A binder for this site on guanylate kinase from Pasteurellaceae has to satisfy several kinds of chemistry at once. The surface offers nonpolar side chains to cover, a strand whose backbone can form hydrogen bonds, and charged groups that need either a partner or access to water. The problem is to serve one need without spoiling another. Every structure and binding outcome described here is a computational prediction, not a measurement.

Target: MKTIFILPPSREELKKRLVGRGQDSEETIAKRMAEAKSEISHYSEFDYVIVNDDFQQALSELKAILTAERLKLASQEIRHKALIEQLLAK

Starting minibinder: DKIEIKIFPKFSKKDSKKKKKKFRKKLKKIFKKAFKKDKKFIKIFDDIFDVLSKDYFLTEVLFTKDSSNGALPLEIIFTNKDTGDSIKIKIPFL

Structure prediction before any mutation:
């Protein structure tokens, strides 16, 4: 299994996501920031990391990873078995 | 309060395009109910699904709704139609 971790683009954007709509206490926000840092500290356990600064760029990067995984020999041998057999015939 | 939602679509090579499209509509309705003001999230999922559906089928969607803020962990697992290998995408914060 290959794993992809998507990071927020900055501490400021991360904080925006954690504050929500209502006014939370400073203590609550600090607790959530600490929890978020703990979650993010696991980034090195993943095979790929994408920073989601620009959504279209992040989506393009995701497509590139998925395309690369699809192009691996094991997958392409199955997908193009008939072609490979044809080319090796005779 | 955090609510965990797990969805396990059981698609196979035999399943029609119509059945997959119907499930995708149903999934969108679930997301709209859970994330009414986060139309960006629904668009993100829709775009990821389009990219992946050609060579993969969706195996699992896991997301948590947090009533206290807008942060949303999302995990999506896709399985390669040819090899059976899986890819997990984790988006802990949108």
């Amino acid at each position: 299994m290959k794993t992809i971790f998507i990071l927020p683009p900055s501490r400021e954007e991360l904080k925006k996501r954690l504050v929500g709509r209502g006014q939370d206490s400073e203590e609550t926000i600090a607790k959530r920031m600490a929890e978020a840092k703990s979650e993010i500290s696991h980034y090195s356990e993943f095979d790929y990391v994408i920073v989601n600064d620009d959504f279209q760029q992040a989506l393009s990067e995701l497509k590139a990873i998925l395309t690369a995984e699809r192009l691996k020999l094991a997958s392409q041998e199955i997908r193009h078995k008939a072609l490979i057999e044809q080319l090796l015939a005779k | 309060d955090k609510i965990e939602i797990k969805i396990f679509p059981k698609f196979s090579k035999k399943d029609s395009k119509k059945k997959k499209k119907k499930f995708r509509k149903k999934l969108k309705k679930i997301f709209k109910k859970a994330f009414k003001k986060d139309k960006k999230f629904i668009k993100i999922f829709d775009d990821i699904f389009d990219v992946l559906s050609k060579d993969y089928f969706l195996t699992e969607v896991l997301f948590t709704k947090d009533s206290s803020n807008g942060a949303l962990p999302l995990e999506i697992i896709f399985t390669n139609k040819d090899t059976g290998d899986s890819i997990k995408i984790k988006i802990p914060f949108l």

The 94-residue binder lays its second helix across target F55, L59, L62, K63, L66 and R70. Its fourth strand pairs with the target backbone at K2, I4 and I6, and its tail reaches target L14, R17 and L18. Each mutation is made in the binder and judged against the reference, the best design so far, which at first is the starting sequence.

## Mutant 1: S68K

Binder S68 lies in a loop and only grazes target R32. The model suggests that S68K leaves affinity where it was. The lysine brushes target G20, R21 and D24, while binder K2 and D66 gain salt bridges to target E35 and R32, respectively. These pairs may be too exposed to water to add much, and the reference stays.

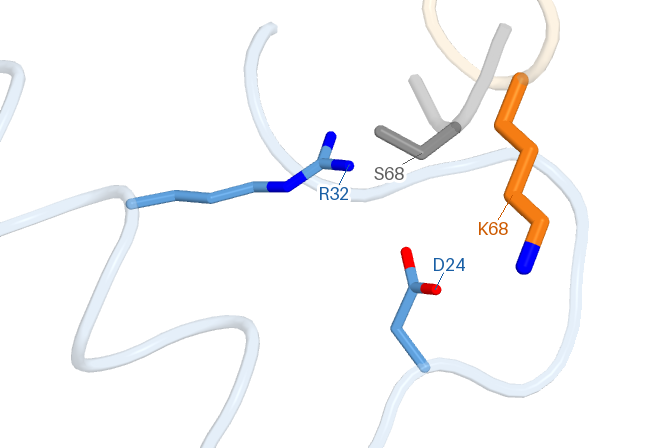
S68K with target D24 and R32; in the close-ups, the old side chain is gray, the new one orange and target residues blue. Only one of the repeated predictions is pictured each time, with dashes for its possible hydrogen bonds; the discussion ignores those that don't recur across predictions.

## Mutant 2: I44L

Binder I44, in the second helix, rests against target F55. Here I44L keeps predicted binding steady. Leucine meets the same ring, which suggests that either branching pattern supplies enough nonpolar surface. The reference keeps isoleucine.

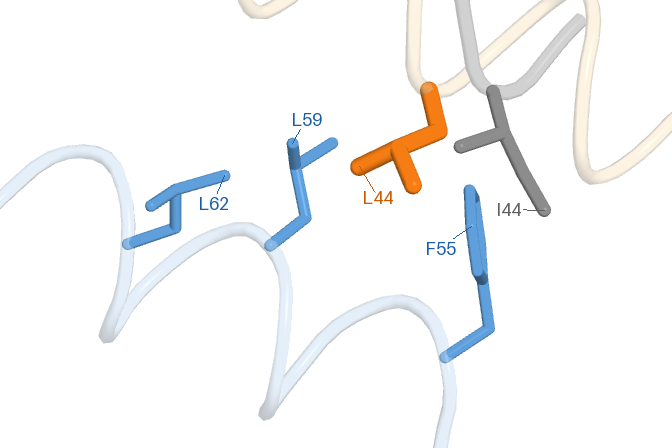
I44L with target F55, L59 and L62.

## Mutant 3: F93V

In the binder's tail, F93 nestles among target L14, L18, A36, E39 and I40. The F93V mutant is predicted to bind as well as the reference. Valine touches target L14, R17 and L18, binder P92 takes up contact with target I40, and binder K2 pairs with target E35. These adjustments may compensate for the missing ring, but the mutation is not kept.

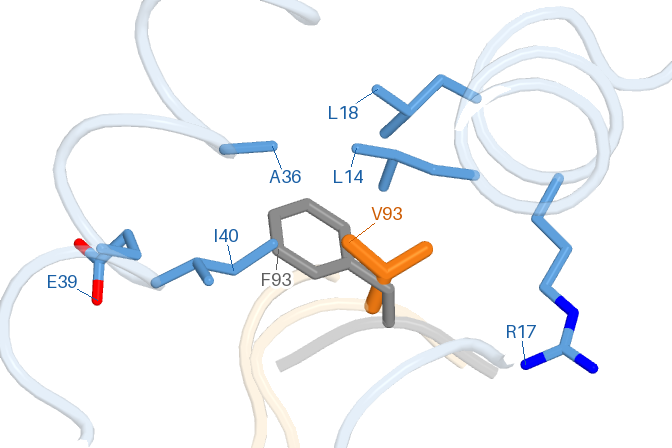
F93V with target L14, R17, L18, A36, E39 and I40.

## Mutant 4: S68P

This mutation returns to binder S68, the loop residue at the fringe of target R32. The model suggests that S68P leaves affinity lower than before. Proline makes no lasting contact with the target. Since lysine is tolerated, the likely problem is proline's restriction of the loop backbone, and serine stays.

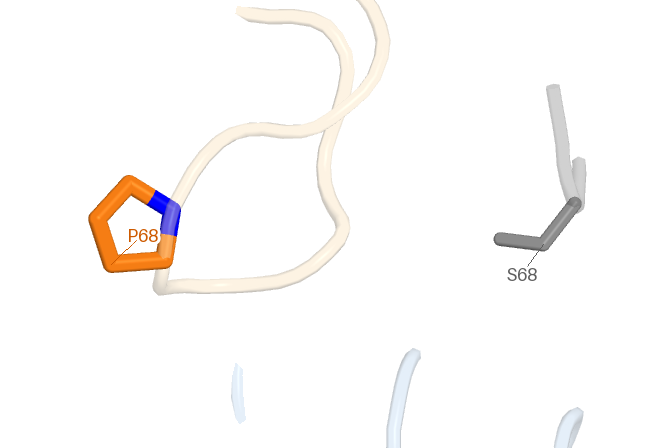
S68P, with the old binder laid onto the new pose and no target residue near enough to draw.

## Mutant 5: K88Y

Binder K88, in the fourth strand, lies against target M1 and T3 and forms backbone hydrogen bonds with target K2 and I4. Here K88Y holds computed binding level. Tyrosine preserves all of this and also reaches target F46. The backbone pairing probably matters more than the added aromatic contact, and lysine is retained.

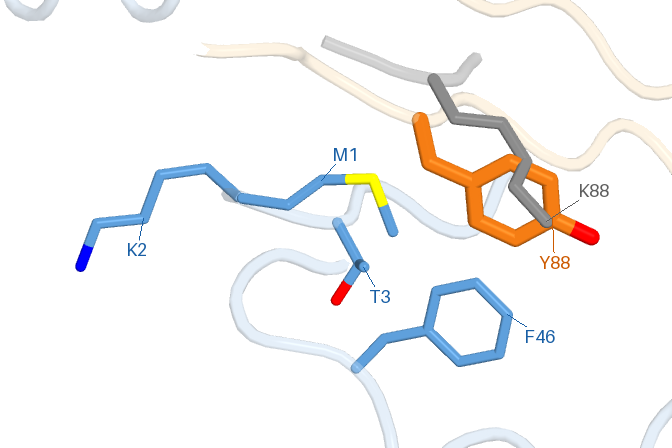
K88Y with target M1, K2, T3 and F46.

## Mutant 6: L94D

L94, the binder's last residue, makes a backbone hydrogen bond to target R17. The L94D mutant is predicted to be a worse binder than the reference. Aspartate hardly reaches the arginine despite its opposite charge, and binder F93 loses target I40. An acid here may draw the tail toward water, away from its nonpolar surroundings, so leucine remains.

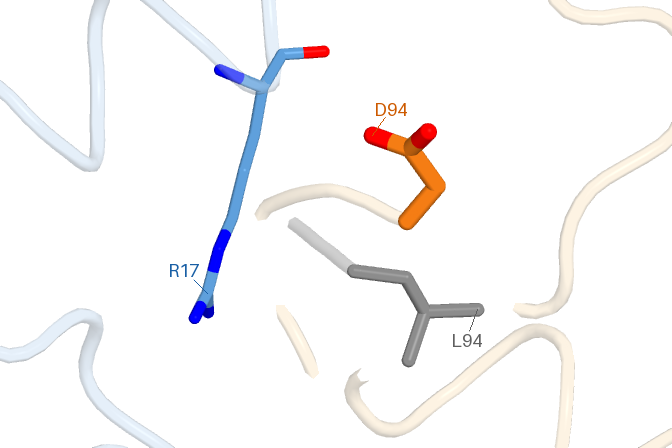
L94D with target R17.

## Mutant 7: K90G

Binder K90 pairs its backbone with target I4 and I6, lies against target F5 and F46, and forms a salt bridge with target E39. The model suggests that K90G weakens affinity. The mutant cannot be placed on the target with confidence, so its contacts are uncertain. Glycine removes the side chain and makes the strand more flexible, and either effect could be responsible. It is discarded.

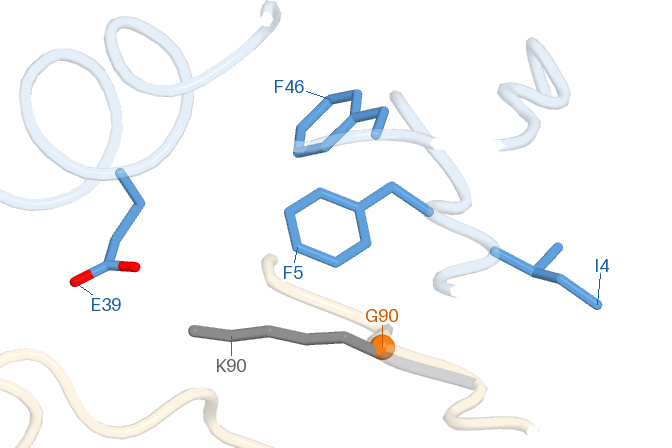
K90G with target I4, F5, E39 and F46.

## Mutant 8: S86A

Earlier in the same strand, binder S86 touches target M1 and shares a backbone hydrogen bond with target K2. Here S86A makes no real difference to predicted binding. Alanine keeps both interactions, so the serine hydroxyl seems dispensable. The reference is unchanged.

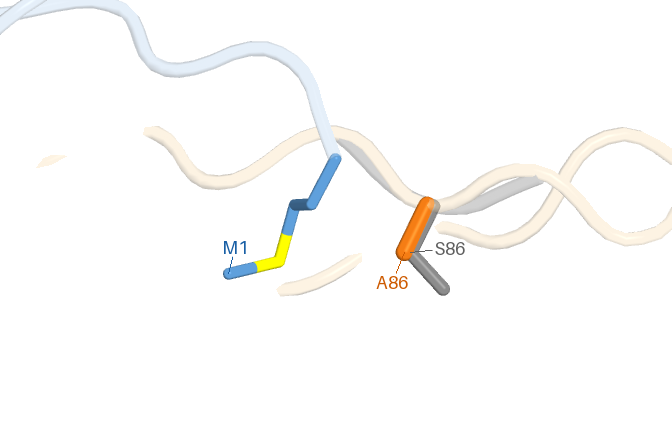
S86A with target M1.

## Mutant 9: V51A

Binder V51, in the second helix, contacts target K63 and L66. The V51A mutant is expected to be as good a binder as the reference, although alanine has no consistent target contact. Perhaps binder I48 and L52 cover this nonpolar patch well enough already. Valine is left in place.

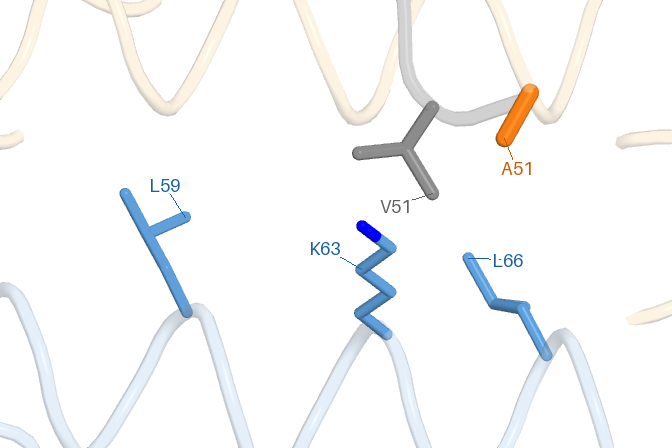
V51A with target L59, K63 and L66.

## Mutant 10: P92K

Just beyond the fourth strand, binder P92 sits against target F5. The model suggests that P92K leaves affinity far higher than before. Lysine lies along target E39 and forms a salt bridge with it, and the binder shifts position. Binder K40 and K43 now meet target F55, with K43 also reaching target L59. Meanwhile binder I87 loses target I4, and binder I89 and I91 lose target I6.

The gain plausibly combines a well-placed charge with a backbone freed from proline's constraint, though this mutant cannot separate the two. P92K becomes the reference.

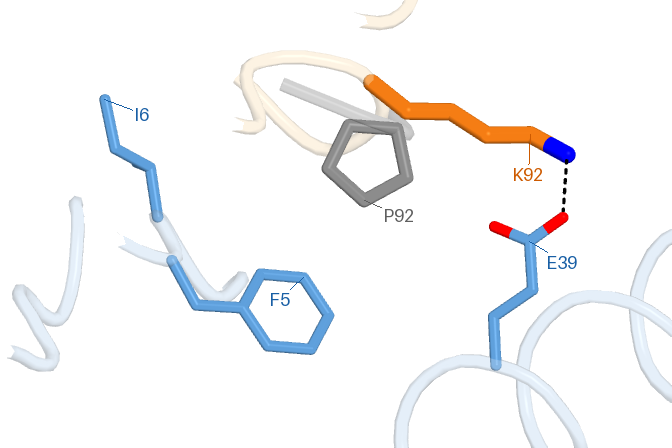
P92K with target F5, I6 and E39.

## Mutant 11: L52M

In the shifted pose, binder L52 of the second helix contacts target L66 and R70. Here L52M raises predicted binding. Methionine keeps both partners, and its flexible, unbranched chain may fit better between a leucine and the hydrocarbon stem of an arginine. Binder I44 trades target L59 for F55, binder K43 leaves F55, and binder K40 is no longer close to the like charge of target R17, which may also help. The mutation is kept, making P92K+L52M the reference.

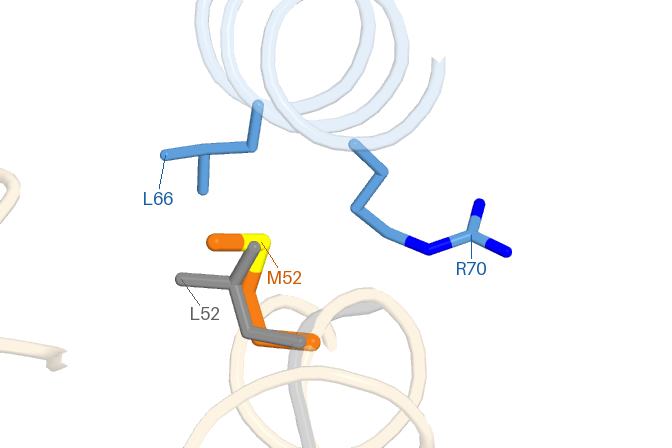
L52M with target L66 and R70.

## Mutant 12: N69T

Binder N69 is a loop residue in faint contact with target R21 and D24. The N69T mutant is predicted to bind less well than the reference. The pose moves, bringing threonine against target E35, to which binder S68 now hydrogen-bonds. However, binder D82, T83 and S86 lose target I78, S75 and M1, respectively, and binder K54 approaches the like-charged target R70. The local gains seem not to repay these distant costs, so asparagine stays.

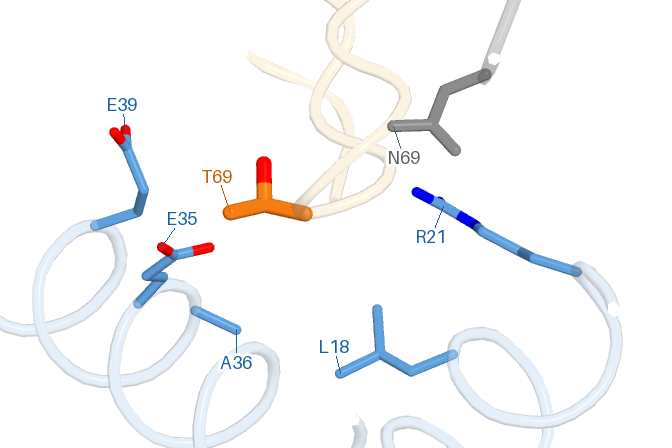
N69T, with the old binder laid onto the new pose, and target L18, R21, E35, A36 and E39.

## Mutant 13: K40E

Binder K40, in the second helix, leans on target F55. The model suggests that K40E reduces affinity. Glutamate still touches the ring, but the binder shifts, losing the S86 backbone bond to target K2 and bringing its K54 near target R70. The unchanged local contact does not explain the result, though the charge reversal may favor a poorer placement overall. It is not adopted.

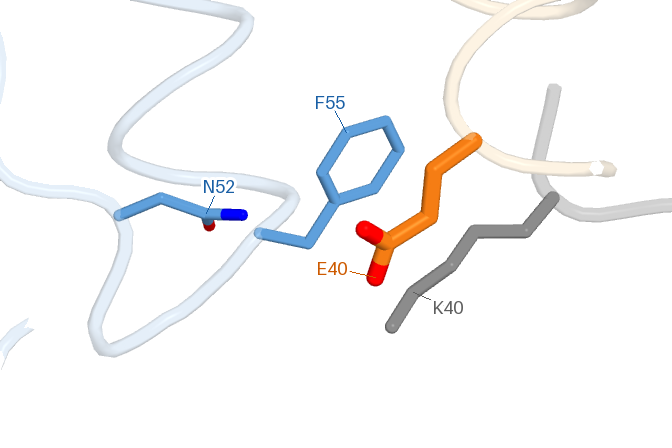
K40E with target N52 and F55.

## Mutant 14: N80E

Binder N80, in the third strand, hydrogen-bonds to target S75. Here N80E lowers predicted binding. Glutamate keeps that bond and adds a salt bridge to target R79, but the pose changes. Binder V51 loses its backbone bond to target R70, binder D82 leaves target I78, and binder T83 moves from target S75 to I78. A salt bridge apparently can cost more in rearrangement than it returns, and asparagine is retained.

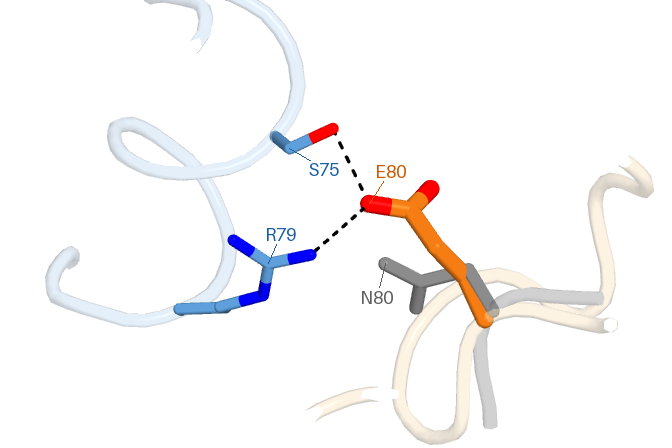
N80E, with the old binder laid onto the new pose, and target S75 and R79.

## Mutant 15: K43E

Binder K43, in the second helix, has no persistent target contact in the reference. The K43E mutant is computed to bind about equally well. Glutamate forms a hydrogen bond with target Q56, probably at an exposed edge where water competes for both groups. The reference stands.

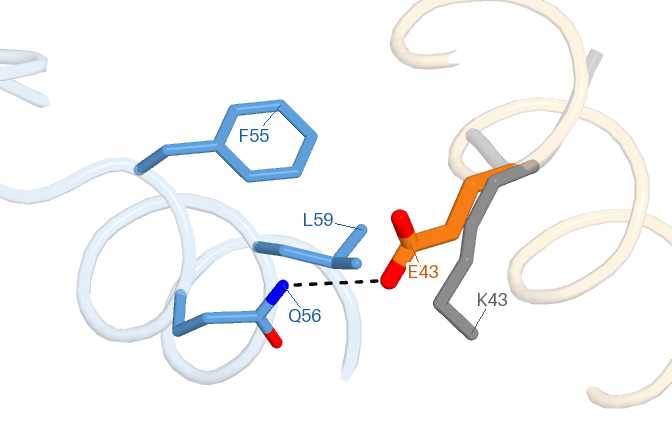
K43E with target F55, Q56 and L59.

## Mutant 16: S86Y

Binder S86 still touches target M1 and pairs with the backbone of target K2. The model suggests that S86Y leaves affinity below that of the reference. Tyrosine finds no stable partner, and the strand slips so that binder K90 pairs with target K2 instead. Binder I87 also loses target L66. Given the earlier tolerance of alanine, this position appears to need a small side chain, and serine is kept.

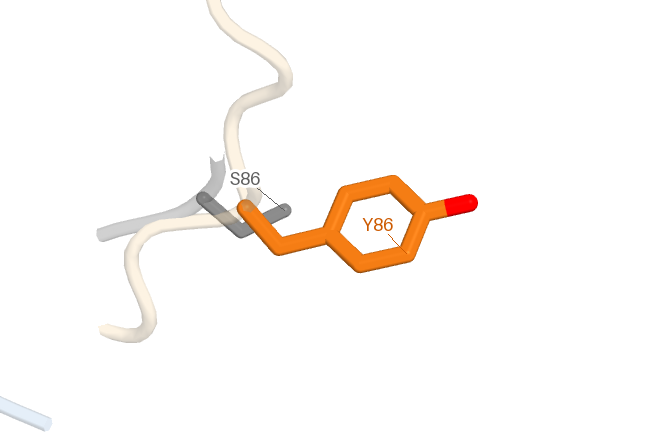
S86Y, with the old binder laid onto the new pose and no target residue within drawing range.

## Mutant 17: D47I

Binder D47, in the second helix, contacts target L59 and forms a salt bridge with target K63. Here D47I weakens modelled binding. Isoleucine touches target L59, L62 and K63 but cannot pair with the lysine's charge. In the tail, binder F93 loses its backbone bond to target R17, and binder L94 leaves target I6. Broader nonpolar contact seems a poor exchange for these interactions, so aspartate remains.

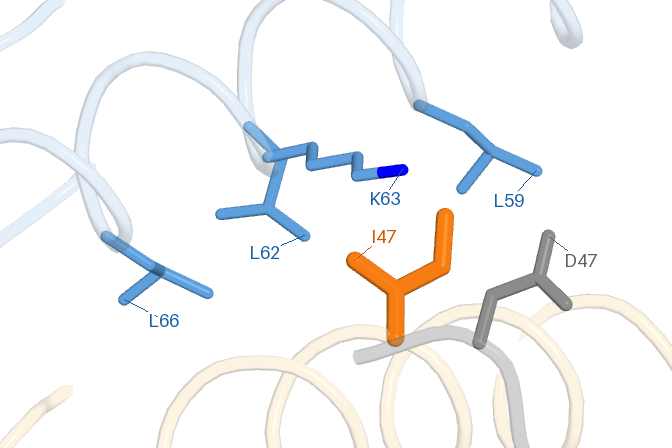
D47I with target L59, L62, K63 and L66.

## Mutant 18: K90Q

In the reference, binder K90 pairs with the backbone of target I4 and I6 and touches target F5 and F46, though it no longer bridges to target E39. The K90Q mutant is predicted to be the weaker binder. Glutamine preserves the pairing and the F46 contact but loses F5, and binder L94 lets go of target I6. Taken with the glycine result, this suggests that lysine's long side chain matters beyond the backbone bonds. Lysine stays.

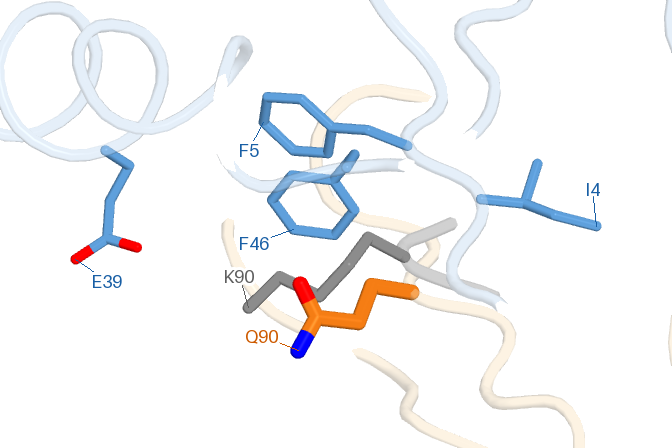
K90Q with target I4, F5, E39 and F46.

## Mutant 19: K88E

Binder K88 now touches target M1 and keeps its backbone bonds to target K2 and I4. The model suggests that K88E leaves affinity far lower than before. Glutamate retains M1 and K2 but loses the bond to I4. The binder shifts, its D55, D82 and T83 losing their packing against target R70, I78 and S75, respectively. Because tyrosine is tolerated in the starting design, the likelier cause is the added negative charge rather than the missing positive one. The mutation is rejected.

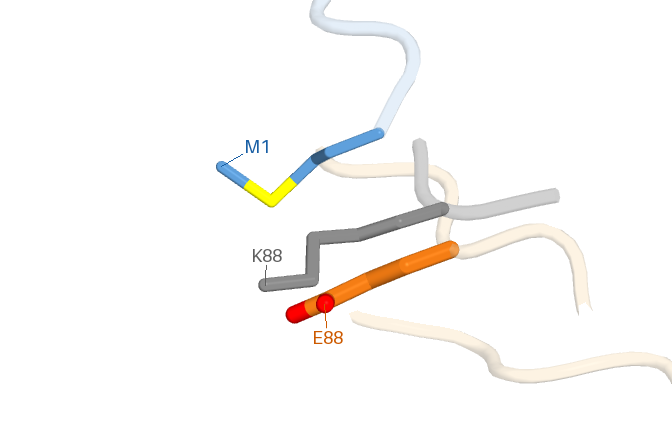
K88E, with the old binder laid onto the new pose, and target M1.

## The resulting design

The best design overall is P92K+L52M. It is predicted to bind far better than the starting sequence, and its interface is modelled with confidence.

Final sequence: DKIEIKIFPKFSKKDSKKKKKKFRKKLKKIFKKAFKKDKKFIKIFDDIFDVMSKDYFLTEVLFTKDSSNGALPLEIIFTNKDTGDSIKIKIKFL

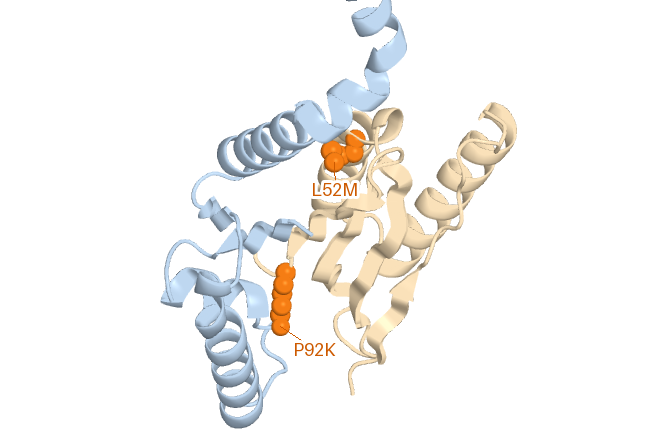
The whole final complex, with the target pale blue, the binder pale orange and the side chains that differ from the start as orange spheres.

## What this target wants

The predictions favor a binder strand that stays in register with target K2, I4 and I6. Along it, they favor a small residue at binder position 86, lysine or tyrosine at 88, and lysine at 90, whose long chain reaches target F5 and F46. Nonpolar binder I87 and I89 face target I4 and L66. Just past the strand, lysine at 92 pairs with target E39 and gives the largest predicted gain.

On the binder helix, the predictions favor nonpolar side chains at 44 and 48 against target F55, L62 and L66, and methionine at 52 against target L66 and R70. Acids border this patch, with binder D47 meeting target K63 and binder D55 meeting target R70 and R79. In the tail, binder F93 lies among target L14, L18 and I40, although valine suffices in the starting pose, and binder L94 rests on target I6 and F55.

The changes to avoid are acids at binder positions 40, 80, 88 and 94, bulk at 86, glycine or glutamine at 90, proline at 68, threonine at 69, and isoleucine in place of the aspartate at 47. Added contacts alone do not reliably improve predicted binding, so judge each one by what happens to the strand pairing and the rest of the interface.